Side-chain preferences of a minibinder modelled against TusB

The target was TusB from Nitrospirota, a subunit of a sulfurtransferase complex. Its site combined a largely hydrophobic helical surface, neighbouring strands with accessible backbone groups, and a polar patch formed by loops.

Target sequence: MKPILHIVKNTNDMQAIDIIKRQAMDNAYGVTVVFIHNIESLPSISNARICVLREAILDKTTSFNNTPEAELIDYTDMLNMVFSVESVTVW

Starting sequence of the 66-residue binder: SAREEFFRFLKEQGAKNAEEFFAKAKADPSLASRTFNALRVLYAQVDERDKPAGRAFRRMLEEALQ

Computed backbone of the complex, before any changes:
């Protein structure tokens, strides 16, 4: 099982999301996705750990997402993920 | 991308996590210098939305080296 990290700038990057969805369906991978820029809506990706960088939430809004599946992280958390995974892709 | 290159630089230094990386940089001034230089290169190549992450990392590195 290979831990991999995808860092995605935009939640509407459908090409990135499609590729990530395919990797997440493959039992050979442990997939984590971090969204780092403006977050308008979070995509649903089965079998992936979905994270949002705290500083990506521009208006500090209570859109404290209605999806409990997303994990709010800071830069230290993201950096530790970079060190812990086998590969990192930035979209 | 510049961010991918920066993360590759970090991973090539042999640390298992951020704490170990900062400990290595504290013990090795050459690594600390190369890391700050890598941050300057990243800063020159990313847009304004990407710069806060670099500033956060720089701040963490500066704190670790004091």
């Amino acid at each position: 099982m290979k831990p991999i990290l995808h860092i995605v700038k935009n939640t509407n990057d459908m090409q990135a999301i499609d590729i990530i969805k395919r990797q997440a369906m493959d039992n050979a991978y442990g997939v984590t996705v971090v969204f780092i820029h403006n977050i308008e809506s979070l995509p649903s990706i089965s079998n992936a750990r979905i994270c949002v960088l705290r500083e990506a939430i521009l208006d500090k809004t209570t859109s404290f997402n209605n999806t409990p599946e997303a994990e709010l992280i800071d830069y230290t958390d993201m950096l530790n993920m970079v060190f812990s995974v086998e590969s990192v892709t930035v979209w | 991308s510049a961010r991918e290159e920066f993360f590759r630089f970090l991973k090539e230094q042999g640390a298992k996590n951020a704490e170990e990386f900062f400990a290595k940089a504290k013990a090795d001034p050459s690594l600390a210098s190369r890391t700050f230089n890598a941050l300057r290169v990243l800063y020159a190549q990313v847009d304004e939305r990407d710069k806060p992450a670099g500033r956060a990392f720089r701040r963490m590195l500066e704190e670790a080296l004091q």

All structures and binding outcomes described here were computational estimates, and none was measured. Each variant was compared with the template, meaning the best design up to that point. Because substitutions came in groups, an outcome belonged to the whole group.

In the starting model, binder helix 1 lay against target I7, V82, F83, V88 and V90, while helix 2 met target L79, N80 and F83. Helix 4 ran from target K9 and H37 to Y75, T76 and L79.

Against the target, the R3V, K11R and N17H variant was predicted to perform far worse than the template. Binder R3 had rested on target V90, K11 had hydrogen bonded to the backbone of target V82 and V85, and N17 had been peripheral. No reliable bound arrangement emerged, leaving the cause unresolved.

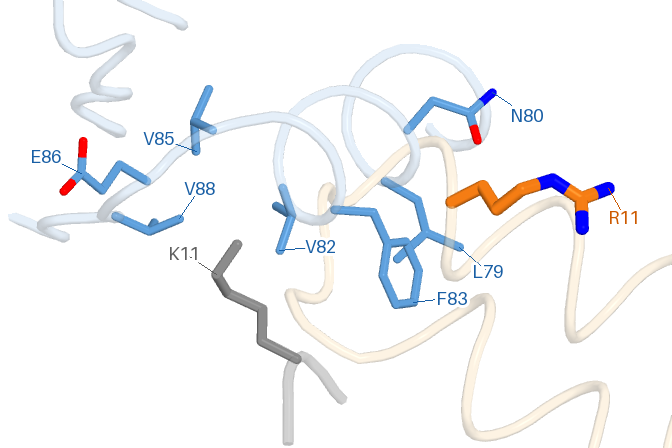
K11R is overlaid on the template pose near target V82, V85 and E86, with the old side chain gray, the new one orange and target residues blue. Throughout, dashed lines are the polar contacts of just the one model drawn; a bond that most other predictions lack is treated as absent in the text.

The combination of K16F, A56I and M60E amounted to a large loss for predicted binding. Binder K16 had only grazed the target, whereas A56 and M60 had covered target Y75 and T76. The variant could not be placed with confidence, although putting a charge where methionine had packed may have been costly.

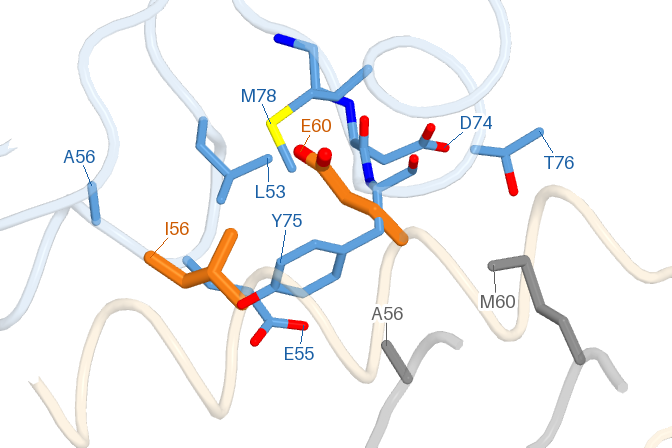
M60E and A56I are overlaid on the template pose near target E55, Y75 and T76.

Relative to the template, R3W, A18V and A53L gave a far better computed result. Binder W3 kept the contact with target V90. V18 retained the alanine's contacts with target L79 and F83 and its backbone hydrogen bond to N80, and now also packed against N80. Binder L53 lost a backbone hydrogen bond to target Y75 but reached both Y75 and M78, while A15 drew away from target F83. Larger nonpolar side chains plausibly filled the interface better. This variant became the template.

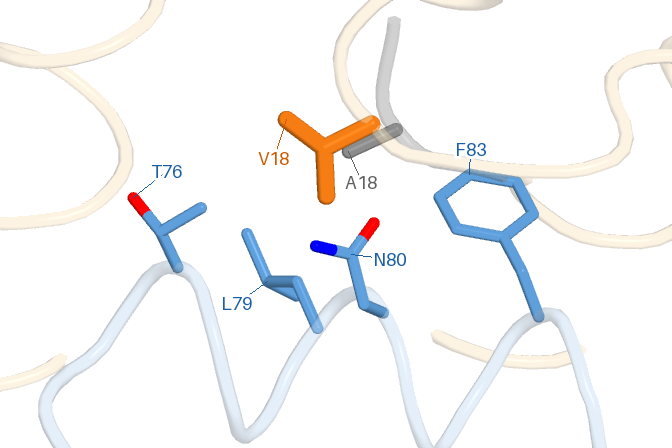
A18V is shown with target T76, L79, N80 and F83.

Introducing D47G and A56E raised the binder's predicted affinity. Binder position 47 gave up a marginal contact with target K9, and E56 lay on target Y75 as alanine had. Elsewhere, binder W3 gained target I7, I36 and M78, while binder L53 and M60 lost target M78 and T76, respectively. The tryptophan's broader packing may have helped, but the substituted positions offered no clear explanation. Both substitutions were carried forward.

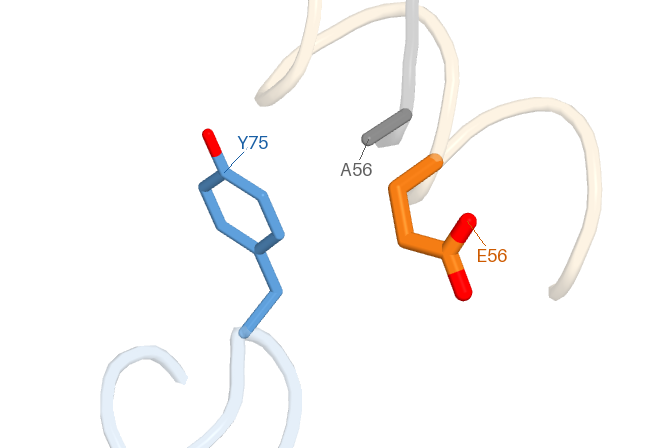
A56E is shown beside target Y75.

With S1F, D50Q and L53I, recognition of the target was expected to deteriorate sharply. Binder D50 had formed a salt bridge with target K9 and a hydrogen bond to H37, and neutral glutamine kept neither, a likely cost. Binder I53 met target I36, L53 and Y75, but W3 lost its recently added contacts, and F1 stayed peripheral.

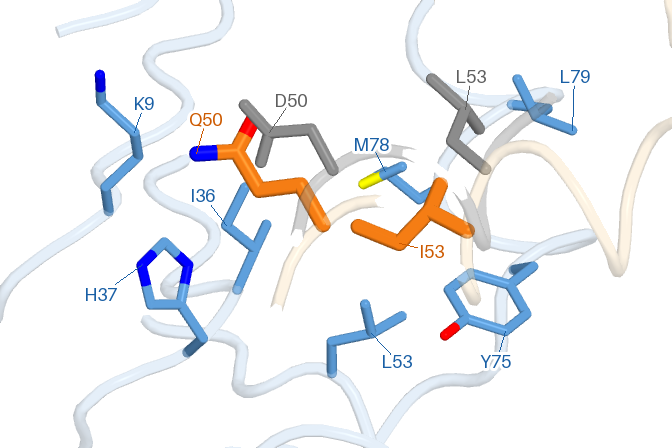
L53I and D50Q are shown with target K9, I36, H37, L53 and Y75.

The E4V, N17M and D50L variant's modelled engagement with the target faded severely. No dependable complex was obtained. Binder E4 had hydrogen bonded to the backbone of target V90, and D50 had paired with target K9. Nonpolar side chains could supply neither interaction, which may explain the decline.

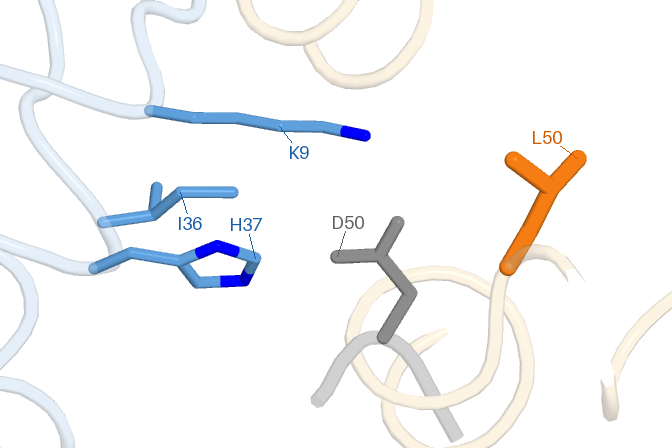
D50L is overlaid on the template pose near target K9, I36 and H37.

The V18L, G54V and E56R variant was predicted to outperform the template. Binder R56 stayed on target Y75 and added a salt bridge to target E55, a pairing unavailable to glutamate and a plausible contributor. L18 still covered target L79 and F83, and V54 just brushed Y75. Binder L53 regained its backbone bond to Y75 and met the target's own L53, while E4 gained target T89 and W3 retained only V90. All three substitutions entered the template.

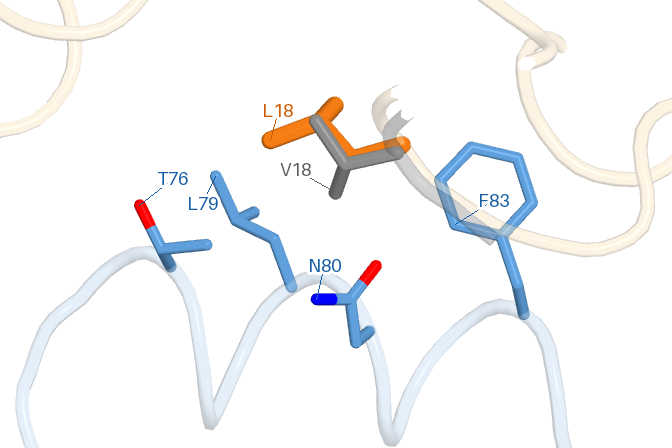
V18L is shown with target T76, L79, N80 and F83.

Taken together, N17V, L18I and R49F were a heavy loss for computed binding. Binder R49 had lain against target H37 and hydrogen bonded to N38, a bond that a phenylalanine side chain could not make. Without a trustworthy model of the complex, this could not be separated from effects at the start of helix 2.

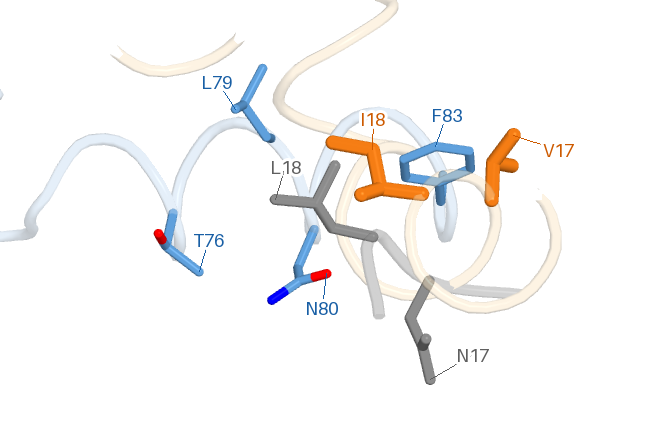
L18I and N17V are overlaid on the template pose near target L79, N80 and F83.

Compared with the template, A15I, R56F and M60E ranked worse in the predictions. Binder F56 packed against target Y75 and L79 but forfeited the E55 salt bridge, E60 lost the methionine's contact with Y75, and I15 remained marginal. The added nonpolar contact apparently did not repay these losses.

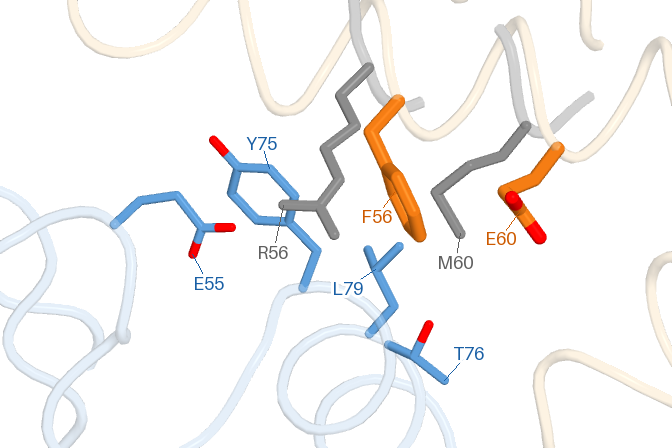
R56F and M60E are shown with target E55, Y75, T76 and L79.

Introducing E4L, L10H and L53P greatly lowered the expected affinity. The bound position became uncertain, and each change was suspect. Leucine removed the glutamate that bonded to target V90, histidine brought polarity to a position facing target F83, and proline could have distorted binder helix 4 beside target Y75.

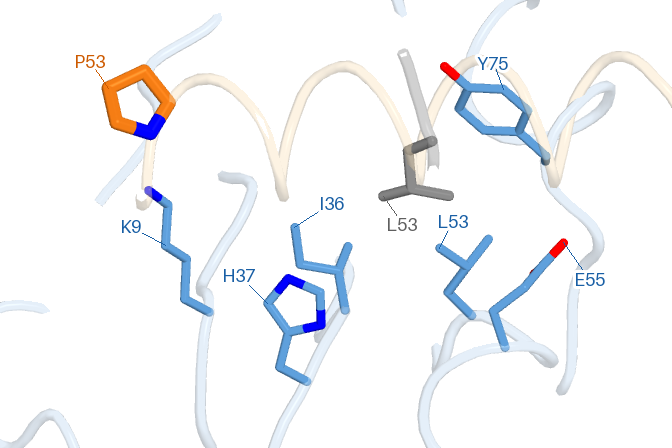
L53P is overlaid on the template pose near target I36, L53 and Y75.

With L18I and R49Q, recognition was predicted to continue essentially unaltered, and the template was kept. Binder I18 reproduced the leucine's contacts with target L79, N80 and F83, while Q49 preserved those of arginine with target H37 and N38. This suggested that the earlier loss involving L18I owed more to N17V or R49F.

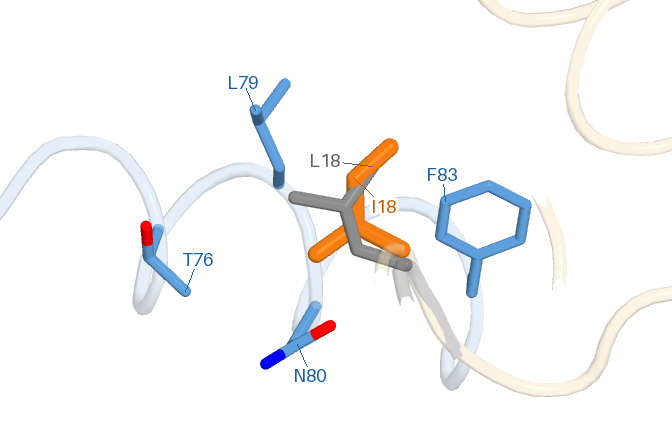
L18I is shown with target T76, L79, N80 and F83.

The K16R and R49Q variant's modelled engagement remained about steady, and it was not adopted. Binder position 16 still only skimmed target F83. Here Q49 touched target H37 without bonding to N38, so neither that bond nor the charge at position 49 appeared essential.

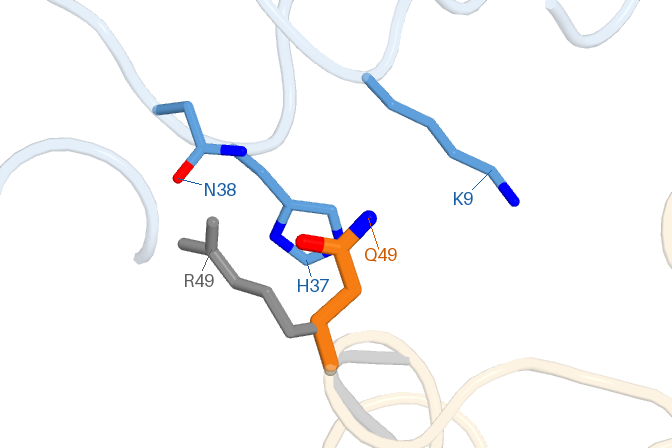
R49Q is shown with target K9, H37 and N38.

Against the target, the W3L, R49N and L53Q variant was computed to perform worse than the template. Binder L3 still met target V90, and N49 kept H37 but lost the bond to N38. Binder Q53 held target Y75 but no longer packed against target L53, consistent with a polar side chain suiting this nonpolar patch less well.

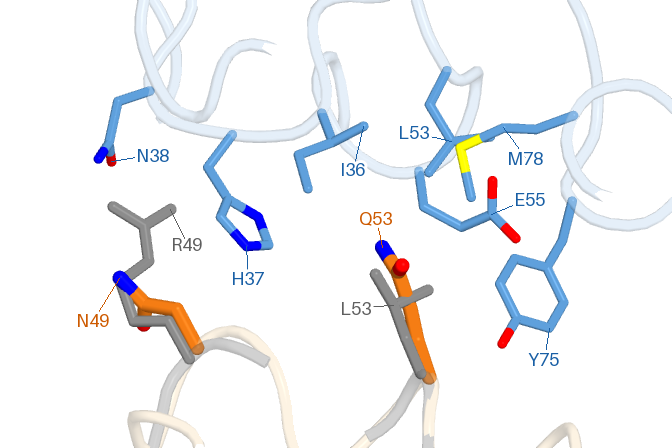
L53Q and R49N are shown with target H37, N38, L53 and Y75.

K11R, F21L and L53F together represented a loss for predicted binding. Binder R11 added a hydrogen bond to the backbone of target E86, and L21 remained on F83. F53 reached target M78 and L79 but gave up target L53 and the backbone bond to Y75. Binder E4 and M60 also lost target T89 and Y75, respectively, so the new contacts may have come at the expense of overall fit.

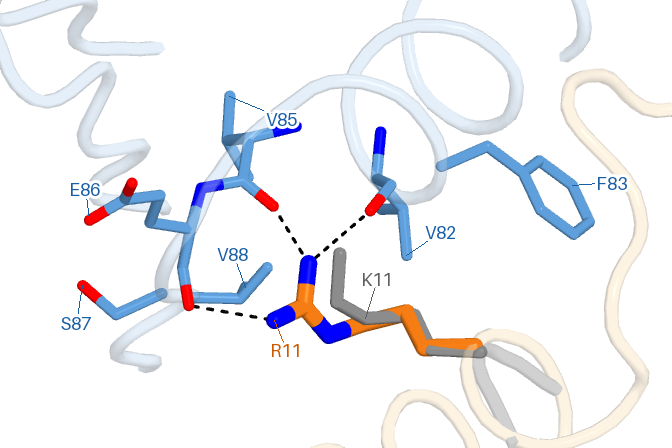
K11R is shown with target V82, V85 and E86.

For F7W, L18T and D50Q, the computed result was far worse than for the template. No convincing pose was found. Binder F7 had nestled among target I7, V82, V88 and V90, where tryptophan may have been too large. Threonine offered less nonpolar surface to target L79 and F83, and glutamine again removed the charge facing target K9.

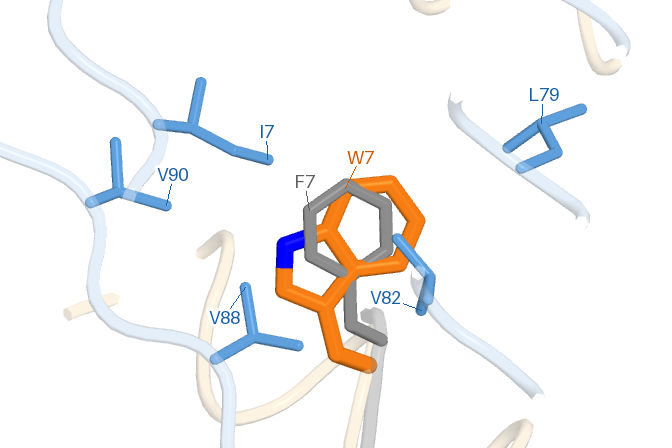
F7W is shown with target I7, V82, V88 and V90.

Introducing A15V and N17F left predicted affinity about the same, and the template stood. Binder V15 packed against target F83, which alanine had scarcely reached, while F17 stayed as peripheral as asparagine. Extra hydrophobic bulk in this loop seemed to offer little.

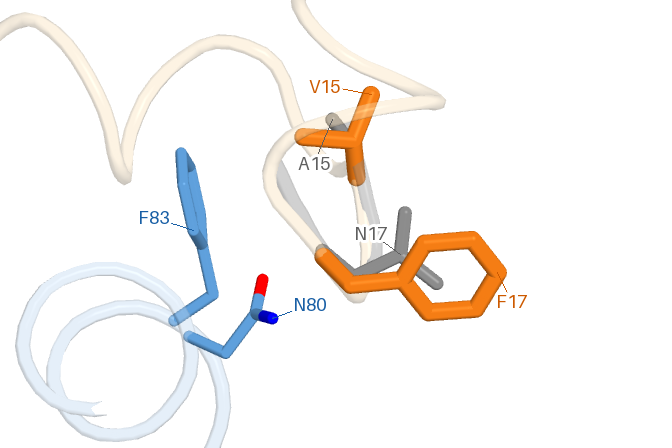
N17F and A15V are shown with target N80 and F83.

With L10V and R56V, recognition was expected to deteriorate greatly. The valines still touched target F83 and Y75, respectively, but the salt bridge to E55 disappeared. Binder L53 exchanged target L53 and its backbone bond to Y75 for contact with M78, and binder M60 left Y75. The shorter side chains may have unsettled the seating of helix 4.

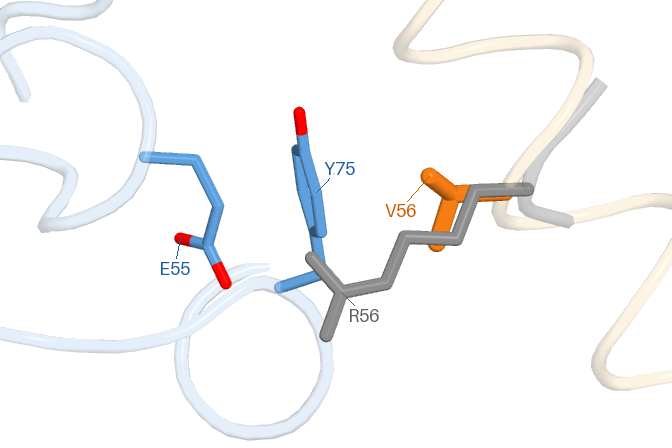
R56V is shown with target E55 and Y75.

The F21D, R49I and R56Q variant's predicted engagement fell steeply. Its placement was too uncertain to assign contacts. Aspartate put a charge where binder F21 had met target F83, isoleucine removed the polar group facing target N38, and glutamine could not form a salt bridge with target E55. Any of these could have contributed.

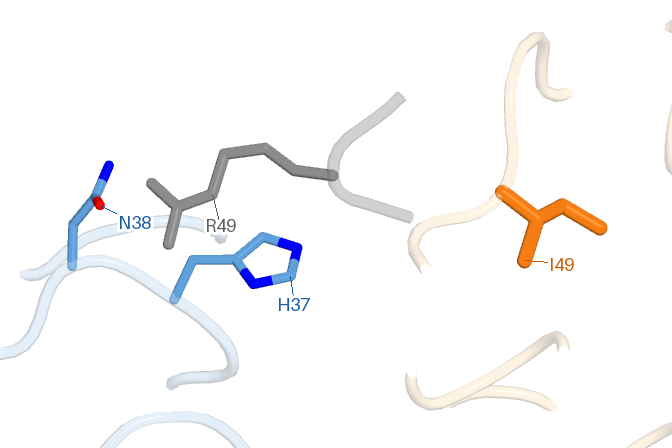
R49I is overlaid on the template pose near target H37 and N38.

The E4Y, F7L and F57M variant performed worse than the template in the modelling. Binder Y4 lost the hydrogen bond to target V90, L7 retained only V82 from the phenylalanine's hydrophobic cluster, and M57 shifted from target L79 to Y75. A looser hold of helix 1 on the target strands was a likely cause.

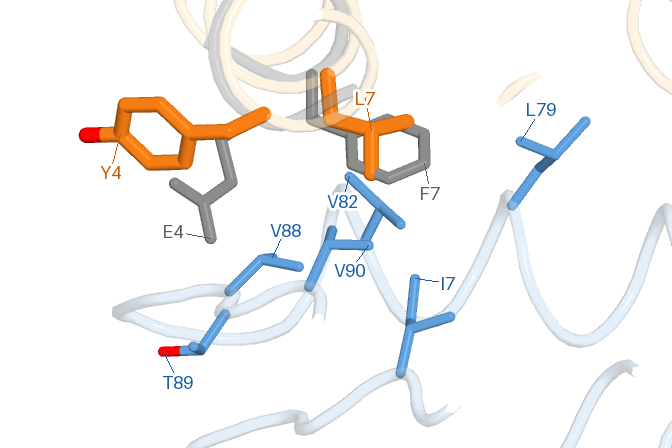
F7L and E4Y are shown with target I7, V82, V88, T89 and V90.

The best design overall was the template established by V18L, G54V and E56R. It differed from the start by R3W, A18L, D47G, A53L, G54V and A56R, and was predicted to bind far better, with a confidently modelled interface.

Final sequence: SAWEEFFRFLKEQGAKNLEEFFAKAKADPSLASRTFNALRVLYAQVGERDKPLVRRFRRMLEEALQ

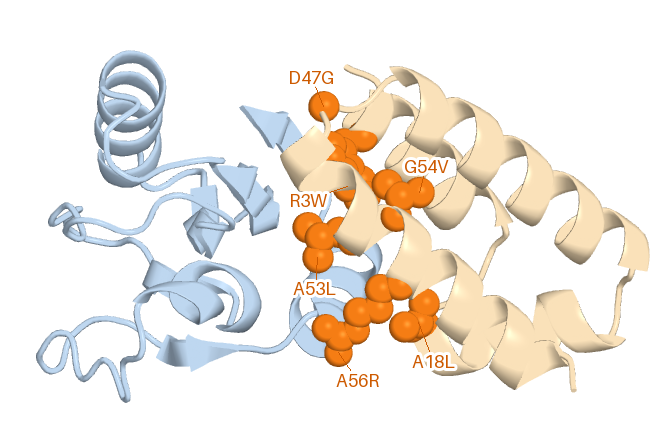
The final complex is shown with the target pale blue, the binder pale orange and the side chains that differ from the start as orange spheres.

Within the limits of grouped substitutions, the predictions favored a hydrophobic centre bordered by matched polar groups. At the centre, binder F7 sat among target I7, V82, V88 and V90, with W3 alongside. Binder L10, F21, F57 and leucine or isoleucine at 18 covered the surface formed by target L79 and F83, and leucine at 53 fitted against target L53 and Y75. Around these, the models favored binder E4 and K11 for bonding to the target backbone, aspartate at 50 opposite target K9 and H37, and arginine at 56 opposite target E55. Binder position 49 accepted glutamine, and loop positions 15 to 17 tolerated some changes without benefit. The predictions argued against removing either salt bridge, resizing F7, placing acidic residues at 21 or 60, or replacing leucine at 53 with a polar, aromatic, β-branched or helix-breaking residue.